# Tuning a minibinder against a Wolinella succinogenes protein

The target is a Wolinella succinogenes protein annotated as a monophosphate synthesis protein. Its site combines glycine-rich loops, charged side chains and hydrophobic patches on helices.

Target sequence: MMQKVVLVPLAKGFEELEAVTIIDVLRRAGARVVVAGLDSTDLVQSQGGIFIRPDSKMELIEPQNIDMIVLPGGWGGTVALASHPLVRSMVEALHKRQKPIGAICAAPYALSEIGVIEGQYTCYPGIQEKIQRGEFVESLVVESDHIFTSQGPATALPFALALVEKLFGKAQRDEVARAMLVSDS

Starting binder, 71 residues: MTFYDYMMRYNPTEEELAVFDDFMERYEEIAAEGDPIEVTLEIMELFDDYEDEPIVPHMMRAWQEYMMIEQ

In silico complex, binder last:
């Protein structure tokens, strides 16, 4: 039985509440979450001044070993992800294999720049004006094929739980939610 | 609202305002011309020149809120 591997690339300017929520929730579910710096394993500063040490860096990540990629938001972080060739190639590889791809807040813009947004999606309200394809939907979390999107810091928890459900099923999602004291779920 | 307006929500001290004013002079030169994506990447690099200043996390937060909400 193989453990699910989730890649979370971090760039300076990332949204710390979103990133940490995604990492924390997916690890609670039993995923091996690999936090990767774009060009190094140096500490990555969030938009709010929190420093996170990556587990690895993008050049060391083999696409065939990844079950899901999840892009945290933060405008500076999003632009860096959108502009980085290894992030583009990783997203393209997972998209071709129809592996789950998540993006929250501003990060759906990066998916759009890479060319994988075609169906319904959501994002931080206003960011859709930068996205040329797909249909913007006002919802906490949107799943369109294998693409998962969400709106921002306050939706990071339901977003991460949707990713848990995709990887591990509803029973595991509900167990994680109960353990985290999510009410009425 | 302007980037300055977002920064003022932090209630910076006079010393912090002096750092912010210095940053803004260089910021405005970068932001005046160029492709928006390239400008954004250059501004992220500009923050590195101020990495030891205690106000930087608040300036980065304010700038990114400004960019996401107003731009």
């Amino acid at each position: 039985m193989m453990q699910k591997v989730v890649l979370v690339p971090l760039a300076k300017g990332f949204e710390e509440l979103e990133a940490v929520t995604i990492i924390d929730v997916l690890r609670r579910a039993g995923a091996r979450v690999v936090v990767a710096g774009l060009d190094s394993t140096d500490l990555v500063q969030s938009q709010g001044g929190i420093f996170i040490r990556p587990d690895s860096k993008m050049e060391l990540i083999e696409p065939q070993n990844i079950d899901m990629i999840v892009l945290p938001g933060g405008w500076g972080g999003t632009v860096a992800l959108a502009s980085h060739p290894l992030v583009r190639s990783m997203v393209e590889a997972l998209h071709k294999r129809q592996k789950p791809i998540g993006a929250i807040c501003a990060a759906p813009y990066a998916l759009s720049e890479i060319g994988v947004i075609e169906g319904q999606y959501t994002c931080y309200p206003g960011i859709q004006e930068k996205i040329q394809r797909g249909e913007f939907v006002e919802s906490l979390v949107v799943e369109s094929d294998h693409i998962f999107t969400s709106q921002g810091p306050a939706t990071a928890l339901p977003f991460a739980l949707a990713l848990v459900e995709k990887l591990f099923g509803k029973a595991q999602r509900d167990e994680v939610a109960r353990a985290m004291l999510v009410s009425d779920s | 609202m302007t980037f300055y307006d977002y920064m003022m929500r932090y209630n910076p001290t006079e010393e912090e305002l002096a750092v912010f004013d210095d940053f803004m002079e260089r910021y405005e030169e970068i932001a005046a011309e160029g492709d928006p994506i390239e400008v954004t990447l250059e501004i992220m690099e500009l923050f590195d020149d101020y990495e030891d200043e205690p106000i930087v996390p608040h300036m980065m937060r304010a700038w990114q809120e400004y960019m996401m909400i107003e731009q």

Binder helix 3 lies against target K12, G76 and V79, while helix 4 runs past target Q47, W75 and Y124. All structures and outcomes here come from computation rather than experiment.

Each variant is made from the working design, the best so far. Changes are always in the binder, and target residues are labelled as such.

## 1. P57H and M68V

P57 rests on target G48 and G49, and M68 on target W75, C105, A106 and Y124. The variant's predicted affinity sinks below that of the starting design, which is kept.

H57 loses target G49, and V68 trades target C105 and A106 for I127. Valine may be too short here, though either change could be responsible.

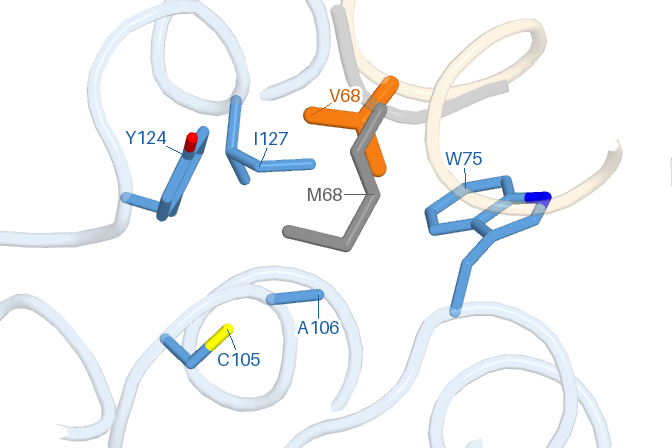
M68V, with the old side chain gray, the new one orange, and target W75, C105, A106, Y124 and I127 blue. Only one of the repeated predictions is pictured each time, with dashes for its possible hydrogen bonds; some don't hold up in repeat predictions, and the text doesn't count them.

## 2. M44L and M60K

Both methionines touch target K12, with M44 also meeting target G76 and M60 target Q47. With these changes, the binder is predicted to rank far below the working design.

No reliable pose emerges. K60 may repel target K12, or branched leucine may fit less well than flexible methionine.

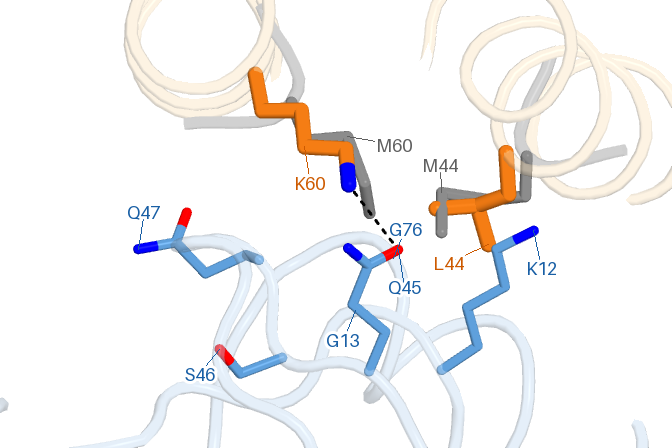
M60K and M44L near target K12, Q47 and G76.

## 3. L41Y and R61N

L41 leans on target V79. R61 forms salt bridges with target E15 and E16 and a backbone hydrogen bond with target Q47. With both changes present, the binder's modelled hold stays about the same, and neither is kept.

Y41 only grazes target S83, while N61 hydrogen-bonds to target Q47. That bond may offset the lost salt bridges.

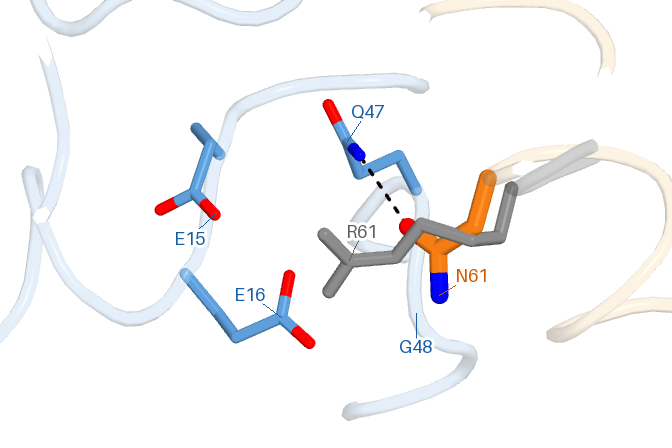
R61N beside target E15, E16 and Q47.

## 4. M44Q and M67L

M44 sits against target K12 and G76, and M67 against target W75. Next to the working design, this variant is predicted to bind far worse.

Its placement is uncertain. Polar glutamine or shorter leucine may give up useful hydrophobic contact.

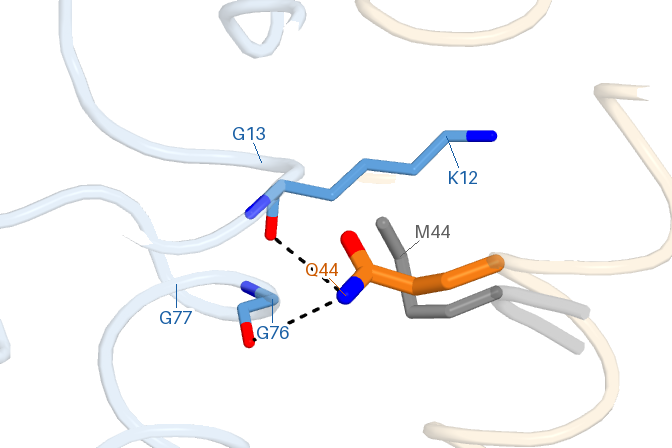
M44Q near target K12 and G76.

## 5. T40I, Q64L, M68N and I69Y

T40 touches target V79, and Q64 hydrogen-bonds to the backbone of target W75 and G76. M68 contacts target W75 and Y124, and I69 brushes the latter. Together, these changes severely compromise computed affinity.

The model settles on no dependable pose. Leucine cannot make glutamine's side-chain hydrogen bonds, one plausible cost among several.

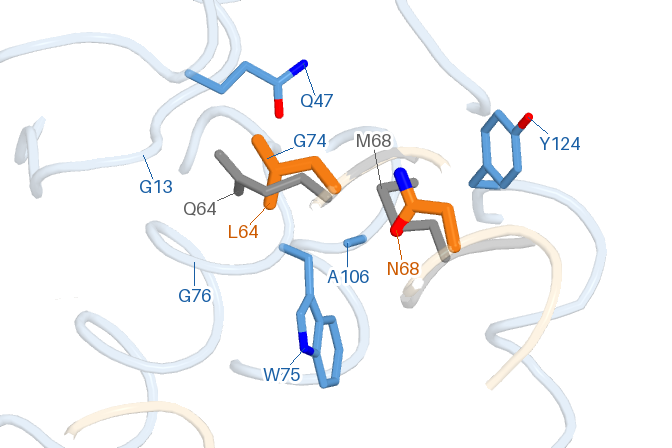
Q64L and M68N laid onto the earlier pose, near target Q47, W75, G76 and Y124.

## 6. L41F, P57L, Q64E and M67R

L41 meets target V79, P57 meets target G48 and G49, and Q64 and M67 share target W75. Predicted affinity falls below the working design's.

F41 adds target A80 and S83, E64 keeps the backbone hydrogen bonds, and R67 stays on target W75. L57 only skims the target's glycines, so looser packing there may contribute, as may the new charges.

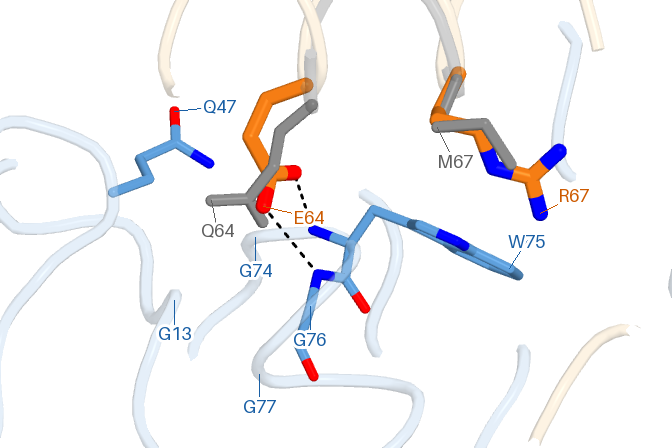
Q64E and M67R around target Q47, W75 and G76.

## 7. M60L, R61K, M68L and I69V

M60 touches target K12 and Q47, R61 pairs with target E15 and E16, and M68 and I69 lie by target Y124. With these changes, the binder's predicted rank is far below the working design's.

No trustworthy contacts are available to explain this. Each change preserves chemical class, which suggests that shape matters too.

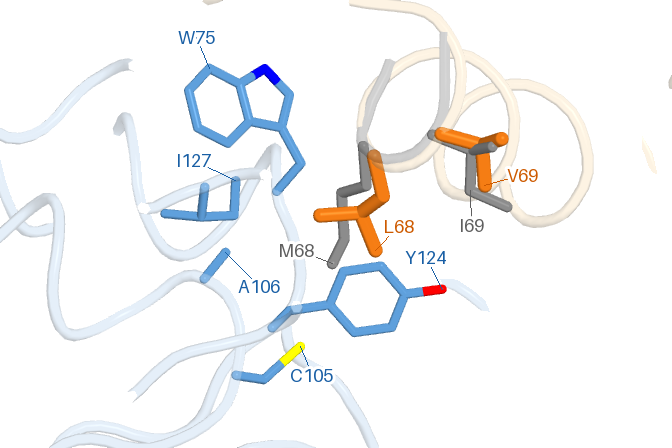
M68L and I69V near target W75, A106 and Y124.

## 8. M44W and M68K

M44 lies on target K12 and G76, and M68 among target W75, C105, A106 and Y124. With this pair present, the binder's hold is expected to loosen greatly.

The binding mode is unresolved. Tryptophan may crowd the target backbone, and lysine would bring charge into largely nonpolar surroundings.

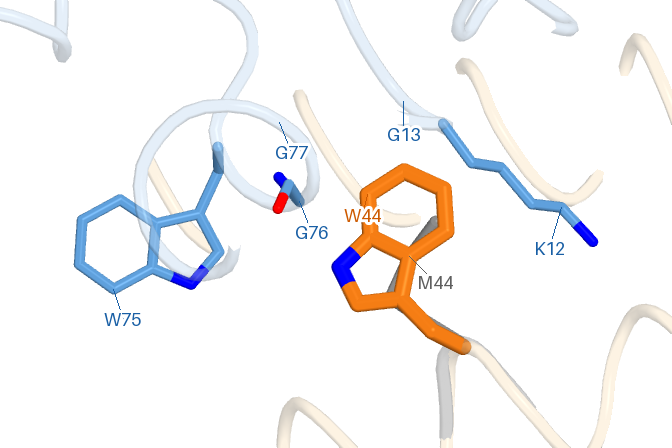
M44W laid onto the earlier pose, beside target K12, W75 and G76.

## 9. L41M, M44P, F47Y and I69T

L41 contacts target V79, and M44 target K12 and G76. F47 and I69 lightly touch target K12 and Y124, respectively. Compared with the working design, the variant binds far worse in the model.

No convincing complex results. Proline lacks a backbone amide hydrogen and may disrupt helix 3.

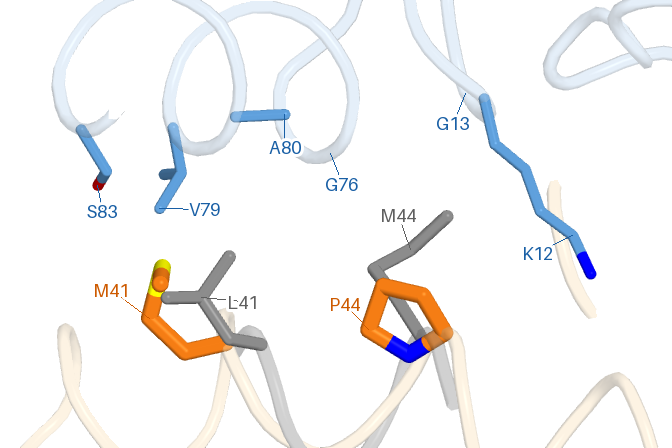
L41M and M44P near target K12, G76 and V79.

## 10. I37L, T40P, D48N and R61K

I37 and T40 share target V79, while D48 pairs with target K12 and R61 with target E15 and E16. These changes sharply reduce predicted affinity.

The pose is unreliable. Possible causes include a proline within helix 3 and the loss of D48's negative charge.

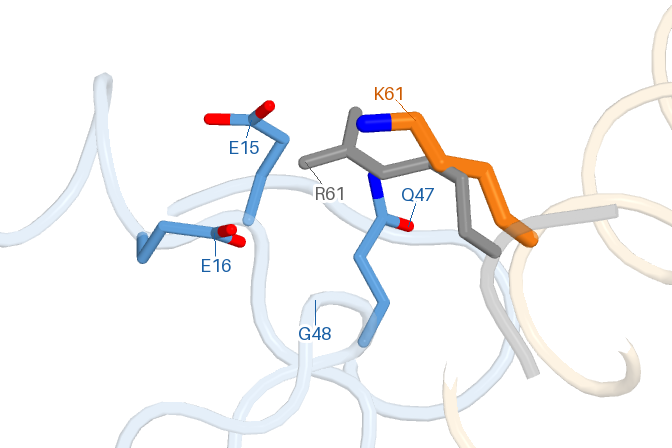
R61K beside target E15, E16 and Q47.

## 11. I37D, L41Y, P57N and M67Y

I37 touches target V79 and Y109, L41 target V79, P57 target G48 and G49, and M67 target W75. Computed affinity drops below the working design's.

N57 and Y67 keep their partners, but Y41 has no steady contact. D37 hydrogen-bonds to target Y109 yet sits near target E113, where like charges probably repel.

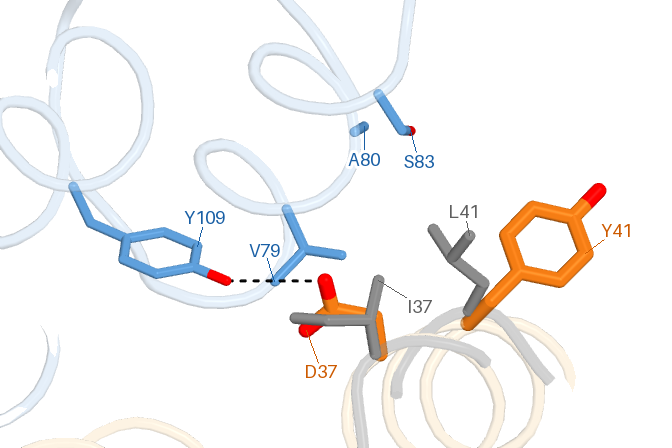
I37D and L41Y near target V79, S83 and Y109.

## 12. I37A and Q64K

I37 covers target V79 and Y109, and Q64 fits among target G13, Q47 and W75. With these changes, the binder is expected to rank far below the working design.

The model cannot place it with confidence. Alanine offers little packing surface, and lysine may be too long or too charged for this spot.

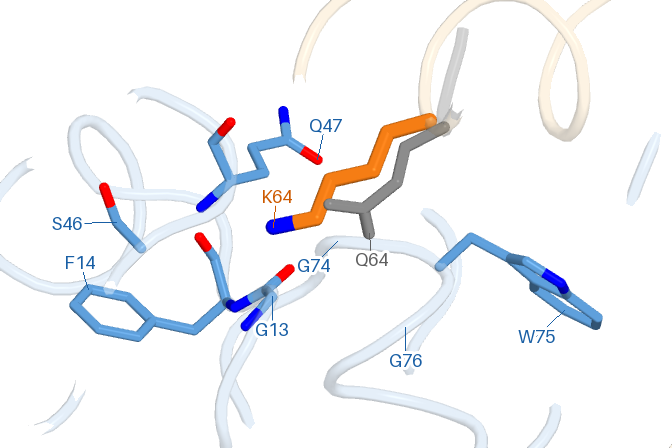
Q64K laid onto the earlier pose, among target G13, Q47 and W75.

## 13. I69N and E70D

I69 grazes target Y124, and E70 has no lasting target contact. With both changes present, the binder's hold is predicted to tighten, and this variant replaces the start as the working design.

N69 still only grazes target Y124 and D70 remains free, so the contacts do not explain the gain.

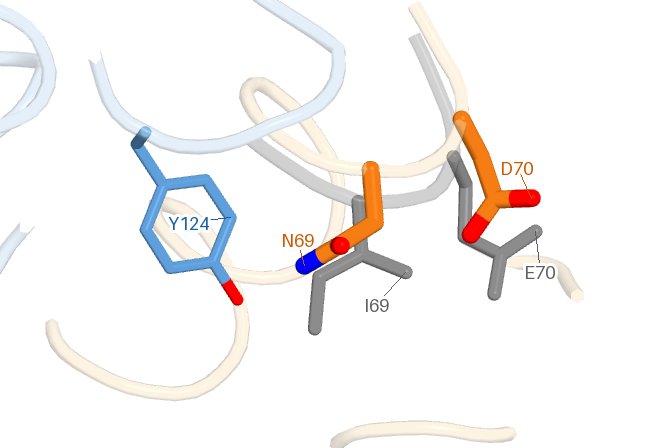
I69N and E70D with target Y124.

## 14. E33D, I37W, V56N and Q64N

E33 has no steady partner, I37 touches target V79 and Y109, and V56 brushes target Q45. Q64 now hydrogen-bonds to target Q47 and the backbone of target W75. Next to the working design, the variant is predicted to bind better, and all four changes carry forward.

W37 adds target A82 and E113, N56 hydrogen-bonds to target Q45, and unchanged T40 gains a hydrogen bond to target W75. N64 packs less but keeps its hydrogen bonds, while D33 stays unengaged. Broader packing and new polar bonds plausibly help, though no change is tested alone.

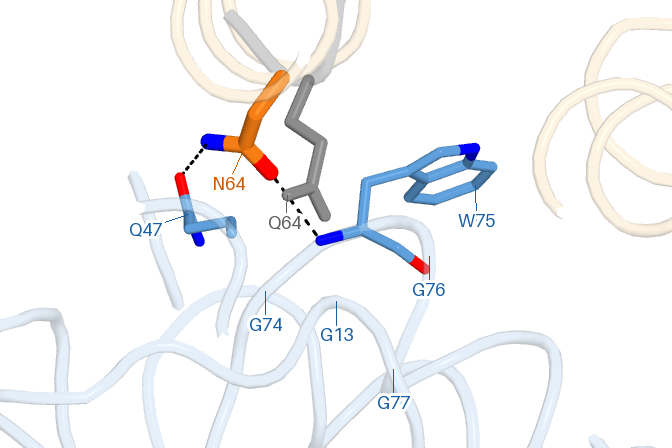
Q64N among target Q47, G74 and W75.

## 15. P36S and I55V

Neither P36, in a loop, nor I55, in helix 4, steadily contacts the target. Introduced together, these changes improve computed affinity and join the working design.

The new residues also lack steady contacts. However, W37 gains target S83 and D48 packs against target K12, while T40 loses its hydrogen bond. The helices may settle a little differently.

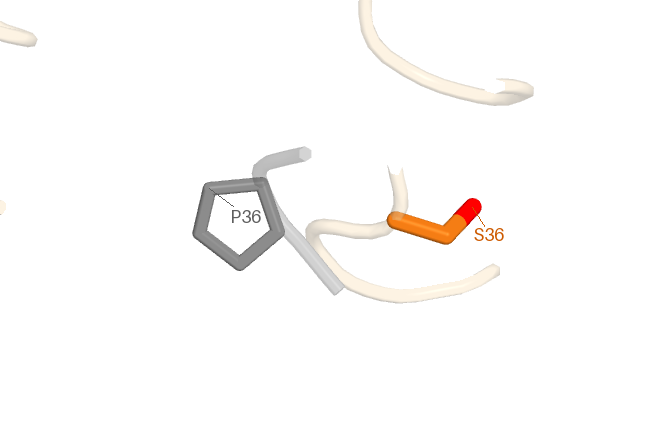
P36S, with the old binder laid onto the new pose and no target residue close enough to draw.

## 16. L41F, E51T, N56S and M68Q

L41 touches target V79 and A80, loop residue E51 rests on target F51, and N56 hydrogen-bonds to target Q45. M68 contacts target W75, A106, Y124 and I127. Predicted affinity sinks far below the working design's.

No credible pose is found. Serine may fall short of target Q45, and glutamine may be too polar to replace M68.

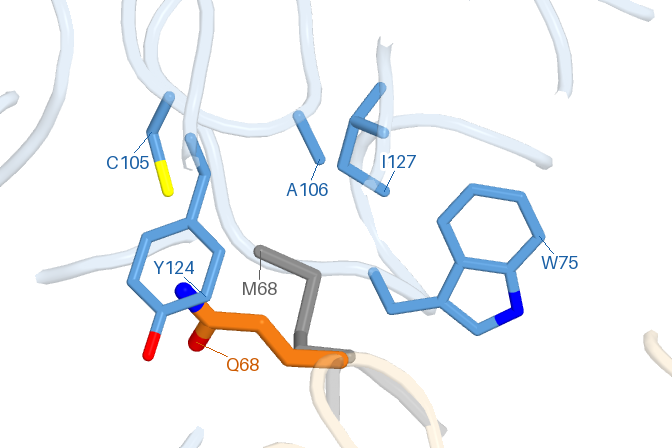
M68Q laid onto the earlier pose, near target W75, A106, Y124 and I127.

## 17. E51W, M67K, M68F and N69D

E51 meets target F51, M67 and M68 share target W75, and N69 now hydrogen-bonds to target Y124. With these changes, the binder's computed rank is far below the working design's.

K67 keeps target W75 and F68 adds target C105, but W51 and D69 disengage, and N56 loses its bond to target Q45. These losses may outweigh the extra packing.

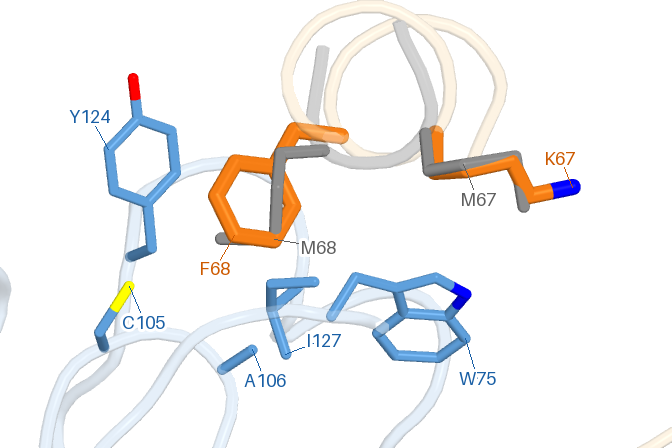
M68F and M67K near target W75, C105 and Y124.

## What this target wants

The best design is variant 15, predicted to bind far better than the start, with a confidently modelled interface. It carries E33D, P36S, I37W, I55V, V56N, Q64N, I69N and E70D.

Final sequence: MTFYDYMMRYNPTEEELAVFDDFMERYEEIAADGDSWEVTLEIMELFDDYEDEPVNPHMMRAWNEYMMNDQ

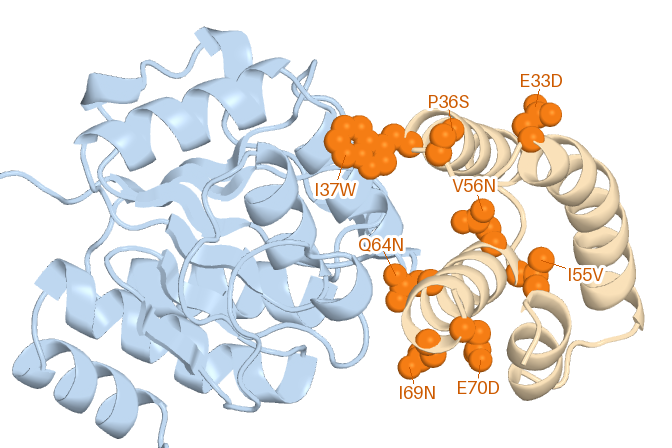
The final complex, with the target pale blue, the binder pale orange and the changed side chains as orange spheres.

Every variant combines changes, so preferences at single positions are inferences. On helix 3, the predictions favor a large aromatic at 37 over target V79 and Y109, methionine at 44 against target K12 and G76, and an acid at 48 beside target K12.

On helix 4, they favor proline at 57 against target G48 and G49, methionine at 60 by target K12 and Q47, and methionines at 67 and 68 around target W75. Short neutral amides at 56, 64 and 69 suit hydrogen bonding to target Q45, Q47 and Y124, respectively. R61 pairs with target E15 and E16, although asparagine appears tolerated there.

The predictions argue against replacing these methionines, even with other hydrophobic residues. They also discourage proline at 40 or 44, an acid near target E113, and a charged or purely nonpolar side chain at 64.